Engineer: The target is the endoribonuclease YbeY from Legionellales, possibly a single domain of it.

Target sequence: MPITHNSPHYIDVQNQSDPIDIAEKDFNDWANTTLQTLKCAPAELSLCIVDASTIQTLNHTYRQQDKPTNVLAFPSELPDYVALEYRFLGDVILCAEVIYREAQEFNKPLDAHWAHIVVHGILHLLGFDHINDEDAKRMQAQEIIILDILGFASPYLHEDTYIE

Starting 78-residue minibinder: MEEEIREVREKMERLRERIKALKKAMAEVAEDDDDGSGDGGDSAETYMLYLFQIRRAERKYEKLKRVYQRLIRRMREQ

This is the structural model for those sequences.
Amino acid sequence: MPITHNSPHYIDVQNQSDPIDIAEKDFNDWANTTLQTLKCAPAELSLCIVDASTIQTLNHTYRQQDKPTNVLAFPSELPDYVALEYRFLGDVILCAEVIYREAQEFNKPLDAHWAHIVVHGILHLLGFDHINDEDAKRMQAQEIIILDILGFASPYLHEDTYIE
Amino acid sequence: MEEEIREVREKMERLRERIKALKKAMAEVAEDDDDGSGDGGDSAETYMLYLFQIRRAERKYEKLKRVYQRLIRRMREQ
């Protein structure tokens, strides 16, 4: 089934790293399905793929963790009451090198792992977290639902997988 | 080609409005944080996050402006 031809959402995809095997269409499908499943009003968000040194610098500067990570989510600093035609949700910063390594290490299909990380990052933009077990279960339940719609198995059937 | 030009202009307009809103919100945080005592770390981090989002939006705006200029030039050459 086509996801949407006239989706009300705008997904900005930028790759600032080496070429990757994931097509822009796939990022668009994953993001739009996430926003539509959660019944979001028309919105914009940014997905930006960067190298390990870039995400390490961001992780150090904004999270006080001087190491690469698979994903960082930066929810918009704009208050919800600011009237824009499309609500800007924020930026999801992705590290292809770490994501590739994780897929290999945990024997996950590369596309499934990318989809999980992207959905996870967008849920953070929407205010989900995993600070405690109850919040983690809520977030994981949404991830499972969205990934199932996209045709992916639950990522939680294997050993614990950490994603930030 | 005319549809592509319209789409680029619309994206540029949305980015311009977003940048304007971010800059206004950032300026309001500066006015509310008059001494920085007690929670000055939160104000500095907030400033850095606004700047991060502004710079990203401005970079994209400039890229789209160059695309727009190329499309206009190509249309005129036809």
């Amino acid at each position: 089934m086509p996801i949407t031809h006239n989706s009300p959402h705008y997904i900005d995809v930028q790759n600032q790293s080496d070429p990757i095997d994931i097509a822009e269409k796939d990022f668009n499908d994953w993001a739009n399905t996430t926003l539509q499943t959660l019944k979001c009003a028309p919105a914009e968000l940014s997905l930006c793929i960067v190298d390990a040194s870039t995400i390490q610098t961001l992780n150090h500067t904004y999270r006080q963790q001087d190491k690469p990570t698979n994903v960082l989510a930066f929810p918009s600093e704009l208050p919800d009451y600011v009237a824009l035609e499309y609500r800007f949700l924020g930026d999801v910063i992705l590290c292809a090198e770490v994501i590739y390594r994780e897929a290999q290490e945990f024997n996950k299909p590369l596309d499934a792992h990318w989809a999980h990380i992207v959905v996870h990052g967008i849920l953070h933009l929407l205010g989900f977290d995993h600070i405690n077990d109850e919040d983690a279960k809520r977030m994981q339940a949404q991830e499972i639902i969205i990934l199932d719609i996209l045709g992916f198995a639950s990522p939680y059937l294997h050993e614990d997988t950490y994603i930030e | 080609m005319e549809e592509e030009i319209r789409e680029v202009r619309e994206k540029m307009e949305r980015l311009r409005e977003r940048i304007k809103a971010l800059k206004k919100a950032m300026a309001e945080v500066a006015e509310d944080d008059d001494d920085g005592s007690g929670d000055g770390g939160d104000s500095a981090e907030t400033y850095m996050l606004y700047l991060f989002q502004i710079r990203r939006a401005e970079r994209k705006y400039e890229k789209l402006k160059r695309v727009y200029q190329r499309l206009i030039r190509r249309m005129r050459e036809q």

Analyst: Every structure and every effect on binding here is a computed prediction, not a measurement.

Engineer: Does the binder mutation R14->N undermine what the starting design does well?

Analyst: Yes, predicted binding falls sharply. In the binder's first helix, R14 rests against target Y10 and Y86 and forms a salt bridge with target E44. Short, neutral asparagine probably cannot replace those contacts, and no reliable bound arrangement emerges. We keep the starting design.

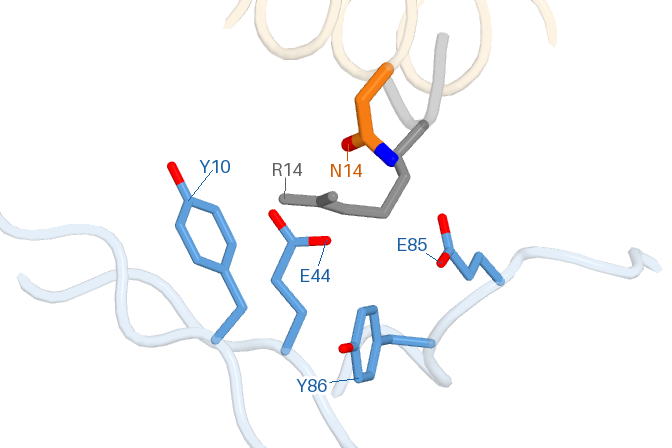
R14->N near target Y10, E44 and Y86, with the old side chain gray, the new one orange and target residues blue. These views use one predicted model apiece and draw its polar contacts as dashes; some don't hold up in repeat predictions, and the text doesn't count them.

Engineer: With E45->A, Y50->F and Q53->M in the second helix, would binding get stronger?

Analyst: No, it is predicted to weaken greatly. Binder E45 has no steady partner, but Y50 hydrogen-bonds to the backbone of target E77, and Q53 to that of target F74, P75 and E77. The replacements lack those polar groups, which may explain the uncertain placement, though no single mutation can be blamed.

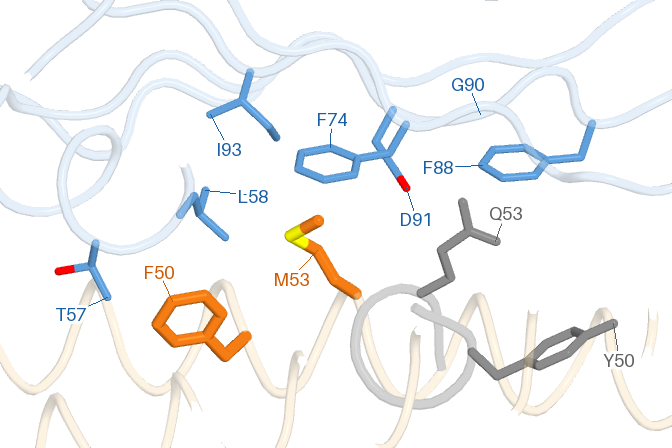
Q53->M and Y50->F with target F74, F88 and D91.

Engineer: How does L49->F stack up against the best design so far?

Analyst: Far behind in predicted binding. Binder L49 nestles among target Y62, F74 and E77. Phenylalanine is also hydrophobic, but its ring may be too bulky there, and the variant finds no convincing fit.

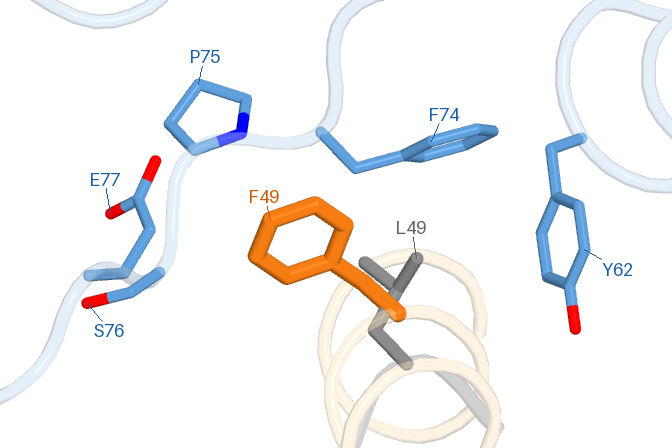
L49->F beside target Y62, F74 and E77.

Engineer: Is F52->M with Q53->N favourable?

Analyst: No, the prediction is strongly unfavourable, with no dependable complex. Binder F52 lies against target L58, Y62 and F74. Methionine is more flexible, while asparagine may be too short for Q53's backbone bonds. Either could be responsible.

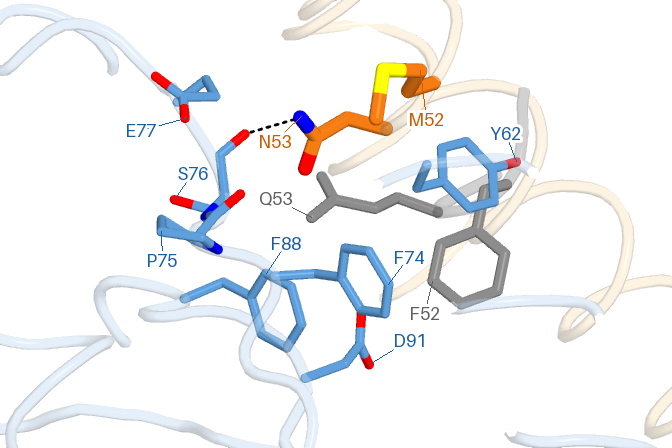
Q53->N and F52->M near target Y62, F74, P75 and E77.

Engineer: Would R18->I, M48->W and Q53->R be a step backward?

Analyst: No, computed binding more or less stands still, though the binder shifts. In the first helix, I18 trades arginine's contacts with target E44 and F88 for target V82 and L84. Binder W48 leaves target Y62 for V50, T54, L58 and I93. Binder R53 keeps the backbone bonds to target F74 and P75 and adds a salt bridge to D91. Meanwhile binder R14 swaps its partners for target L84. Gains and losses seem to cancel, and the starting design stays.

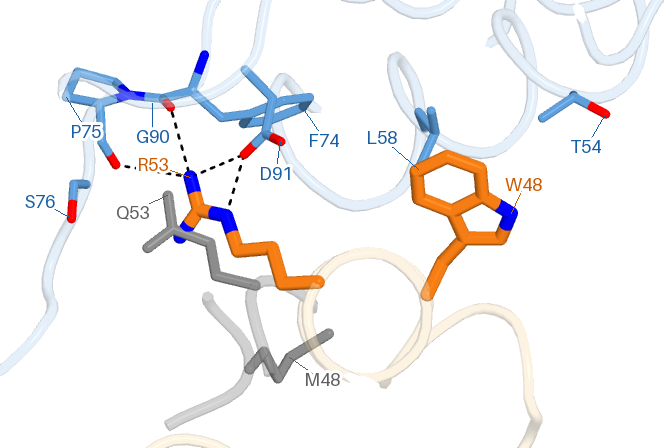
Q53->R and M48->W among target T54, L58, F74, P75 and D91.

Engineer: Do M48->D and F52->E undermine the best design so far?

Analyst: Yes, severely, according to the prediction. Both original side chains touch target Y62. Burying acids against this largely nonpolar patch is probably costly, and the binder's position becomes uncertain.

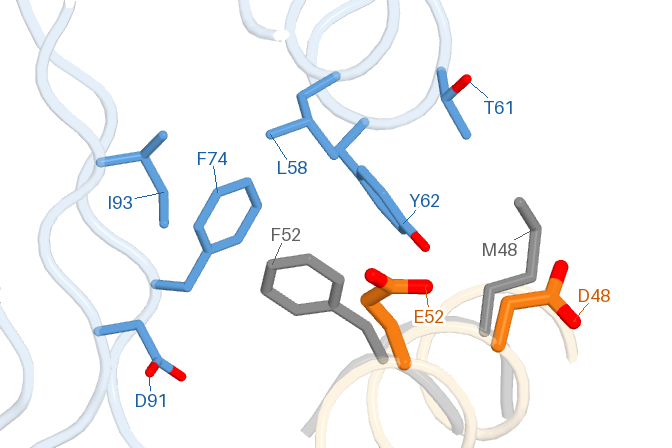
F52->E and M48->D laid onto the earlier pose, near target L58, Y62 and F74.

Engineer: Would R18->V with A21->I strengthen binding?

Analyst: No, expect much weaker binding, with no clear docking. Valine cannot form R18's salt bridge to target E44, and isoleucine may crowd target L78, which binder A21 touches. This step cannot separate the two effects.

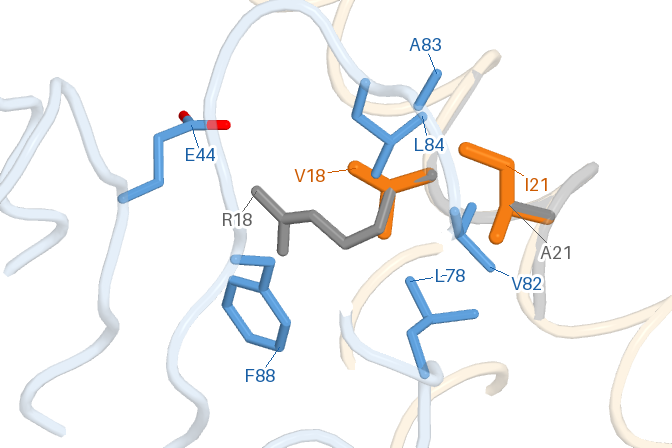
R18->V and A21->I laid onto the earlier pose, near target E44, L78 and F88.

Engineer: How does R18->D compare with the best design so far?

Analyst: It is predicted to trail badly. A negative charge replaces the positive partner of target E44, so repulsion may be why no stable fit appears.

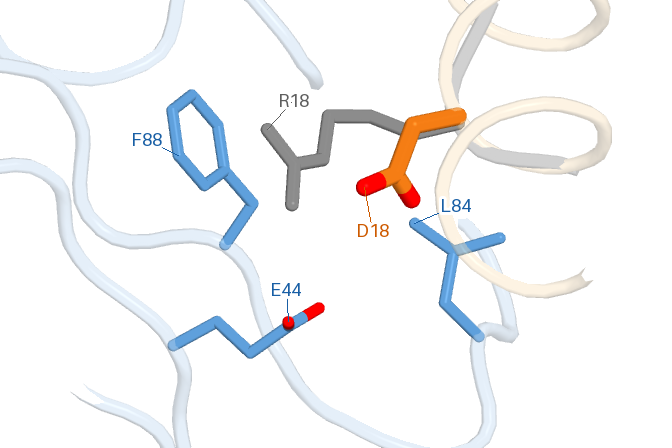
R18->D laid onto the earlier pose, with target E44, L84 and F88.

Engineer: Is F52->N a favourable change?

Analyst: No, it is modelled as highly unfavourable, without a trustworthy complex. Small, polar asparagine presumably covers target L58, Y62 and F74 poorly, suggesting that this position needs a hydrophobic side chain even when charge is not the issue.

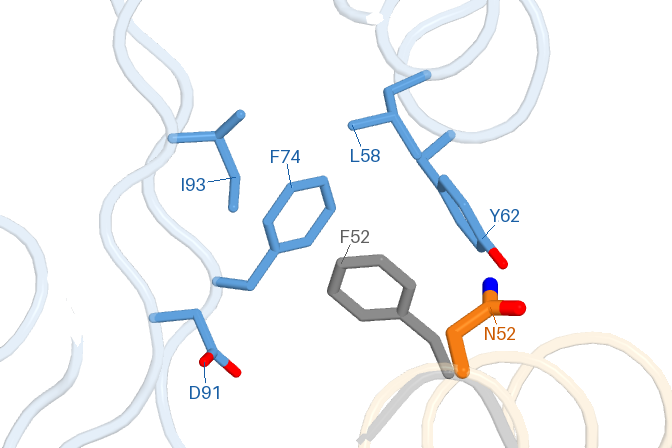
F52->N laid onto the earlier pose, facing target L58, Y62 and F74.

Engineer: Would R14->A set the binder back?

Analyst: Yes, predicted binding worsens greatly and the placement is unreliable. Alanine suits a helix but has little to offer target Y10, Y86 or E44. Together with the asparagine result, this suggests that a long side chain matters here.

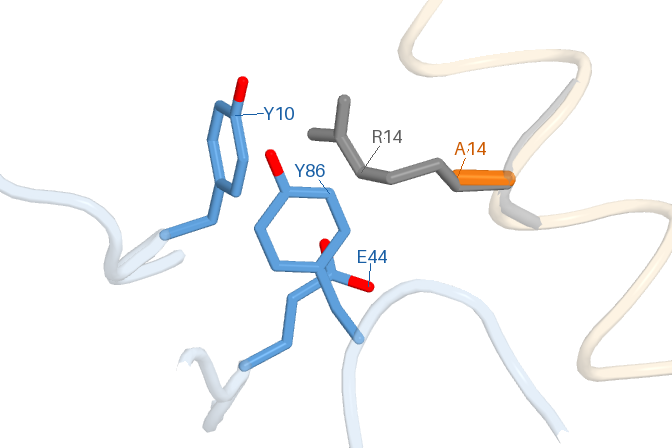
R14->A laid onto the earlier pose, with target Y10, E44 and Y86.

Engineer: Do Y50->L and R59->S undermine the best design so far?

Analyst: No, they build on it, improving predicted binding. Binder L50 still leans on target E77, so tyrosine's hydrogen bond appears dispensable. Position 59, also in the second helix, has no steady partner before or after. The first helix loses contacts with target Y86 and L78, but binder A25 now meets target P79, and binder E28 hydrogen-bonds to target Y81. Neither mutation can take sole credit, and both carry forward.

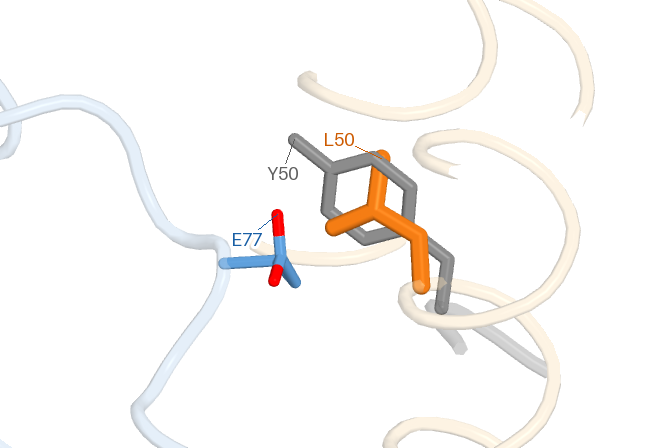
Y50->L beside target E77.

Engineer: If that design carried E17->K, would binding get stronger?

Analyst: No, it is expected to stay about the same. Either side chain only grazes target L84 from the first helix, which may be why reversing the charge matters little. Binder R14 regains target Y86, but the mutation is not kept at this step.

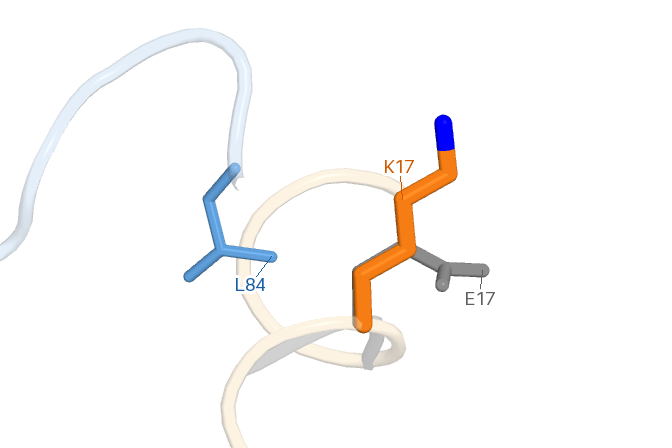
E17->K beside target L84.

Engineer: Where does R18->T stand against the best design so far?

Analyst: Far behind in the prediction, with no settled fit. Threonine is neutral and probably too short to replace arginine's contacts with target E44 and F88. Of the substitutions here, only isoleucine holds level, alongside two other mutations in a shifted complex.

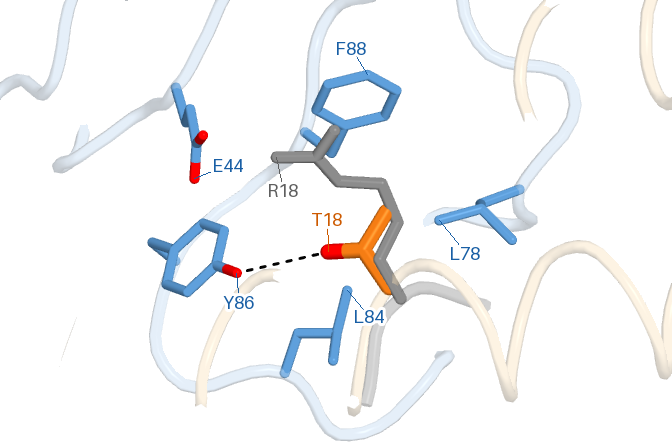
R18->T near target E44, L84 and F88.

Engineer: Is R56->V favourable for binding?

Analyst: Yes, it is predicted to be favourable, and it carries forward. In the second helix, R56 hydrogen-bonds to target S46, touches C48 and forms a salt bridge with D91. V56 instead has a backbone hydrogen bond with target Q14. Binder R18 gains a salt bridge to target D12 as binder K60 loses its own. Binder A21 regains target L78, while binder F52 leaves target Y62. The smaller side chain may let the helices settle better against the target's strands, though the contacts alone don't explain the gain.

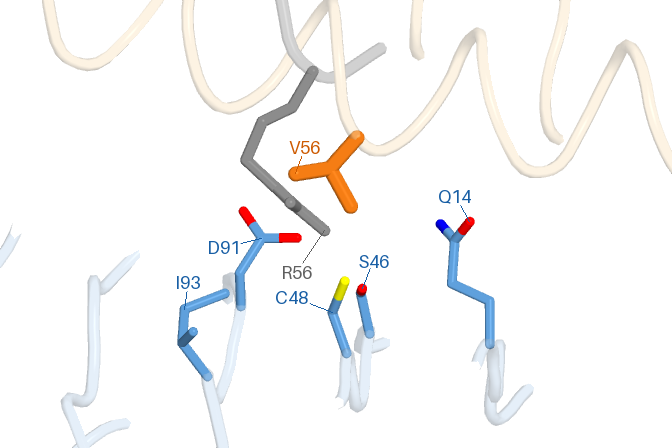
R56->V with target Q14, S46, C48 and D91.

Engineer: Would L15->Y, L49->Y and K63->L be a step backward?

Analyst: Yes, a large one in predicted binding, leaving no credible complex. Binder L15 only brushes target D12, and binder K63 skims target Q14, N15 and Q16. Tyrosine at 49 may crowd target Y62 and F74, as suspected for phenylalanine, but the other mutations could contribute.

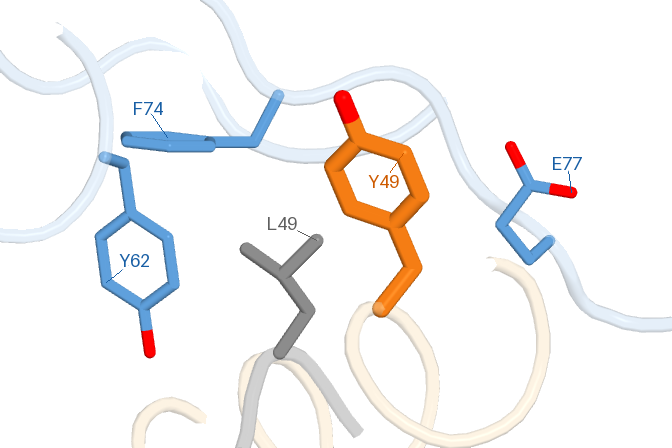
L49->Y beside target Y62, F74 and E77.

Engineer: Do E17->K, L49->V and F52->L undermine the best design so far?

Analyst: No, predicted binding improves, and all three are kept. Binder K17 still only grazes target L84, and V49 retains target Y62, F74 and E77. Position 52 goes from touching target L58, F74 and I93 to touching Y62 and F74, and binder T46 now reaches target E77. Since E17->K alone is neutral, the smaller hydrophobic pair probably fits better, though their separate effects are unknown.

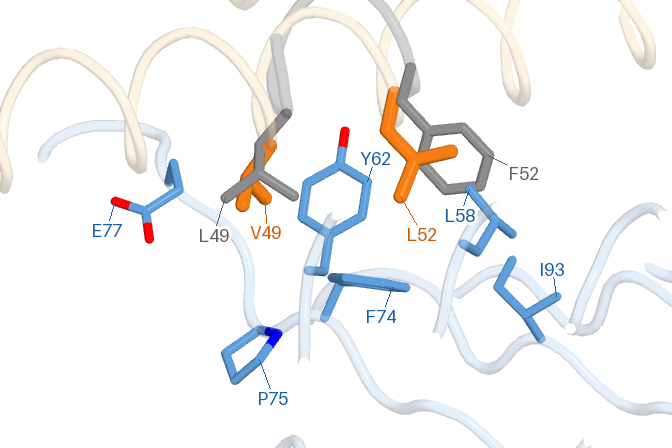
L49->V and F52->L among target L58, Y62, F74 and E77.

Engineer: Which design comes out best overall?

Analyst: The one carrying E17->K, L49->V, Y50->L, F52->L, R56->V and R59->S. Its modelled interface is confident, and its predicted binding is far better than the starting design's.

Its sequence: MEEEIREVREKMERLRKRIKALKKAMAEVAEDDDDGSGDGGDSAETYMVLLLQIRVAESKYEKLKRVYQRLIRRMREQ

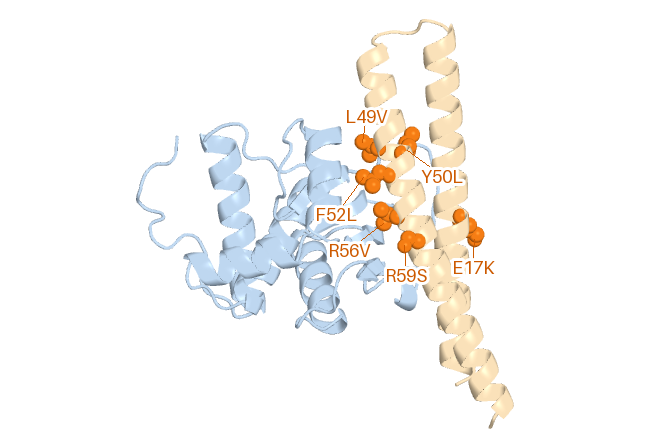
The whole final complex, with the target pale blue, the binder pale orange and side chains that differ from the start as orange spheres.

Engineer: What does this target want from a binder?

Analyst: The predictions favour compact hydrophobic side chains at binder positions 49 and 52, against target Y62 and F74, with leucine at 50 against target E77. At 53, they favour a long hydrogen-bonding side chain, such as glutamine, reaching the backbone of target F74, P75 and E77. At 56, valine beats arginine, finally resting on target C48 and D91, while binder S59, K60 and K63 hydrogen-bond along target V13 to Q16.

In the first helix, they favour arginine at 14, against target Y10, and at 18, pairing with target D12 and E44. Binder A21 and L22 cover target L78, and binder E28 bonds to target Y81. They argue against short side chains at 14, aspartate or threonine at 18, aromatic rings at 49, and polar or acidic residues at 52.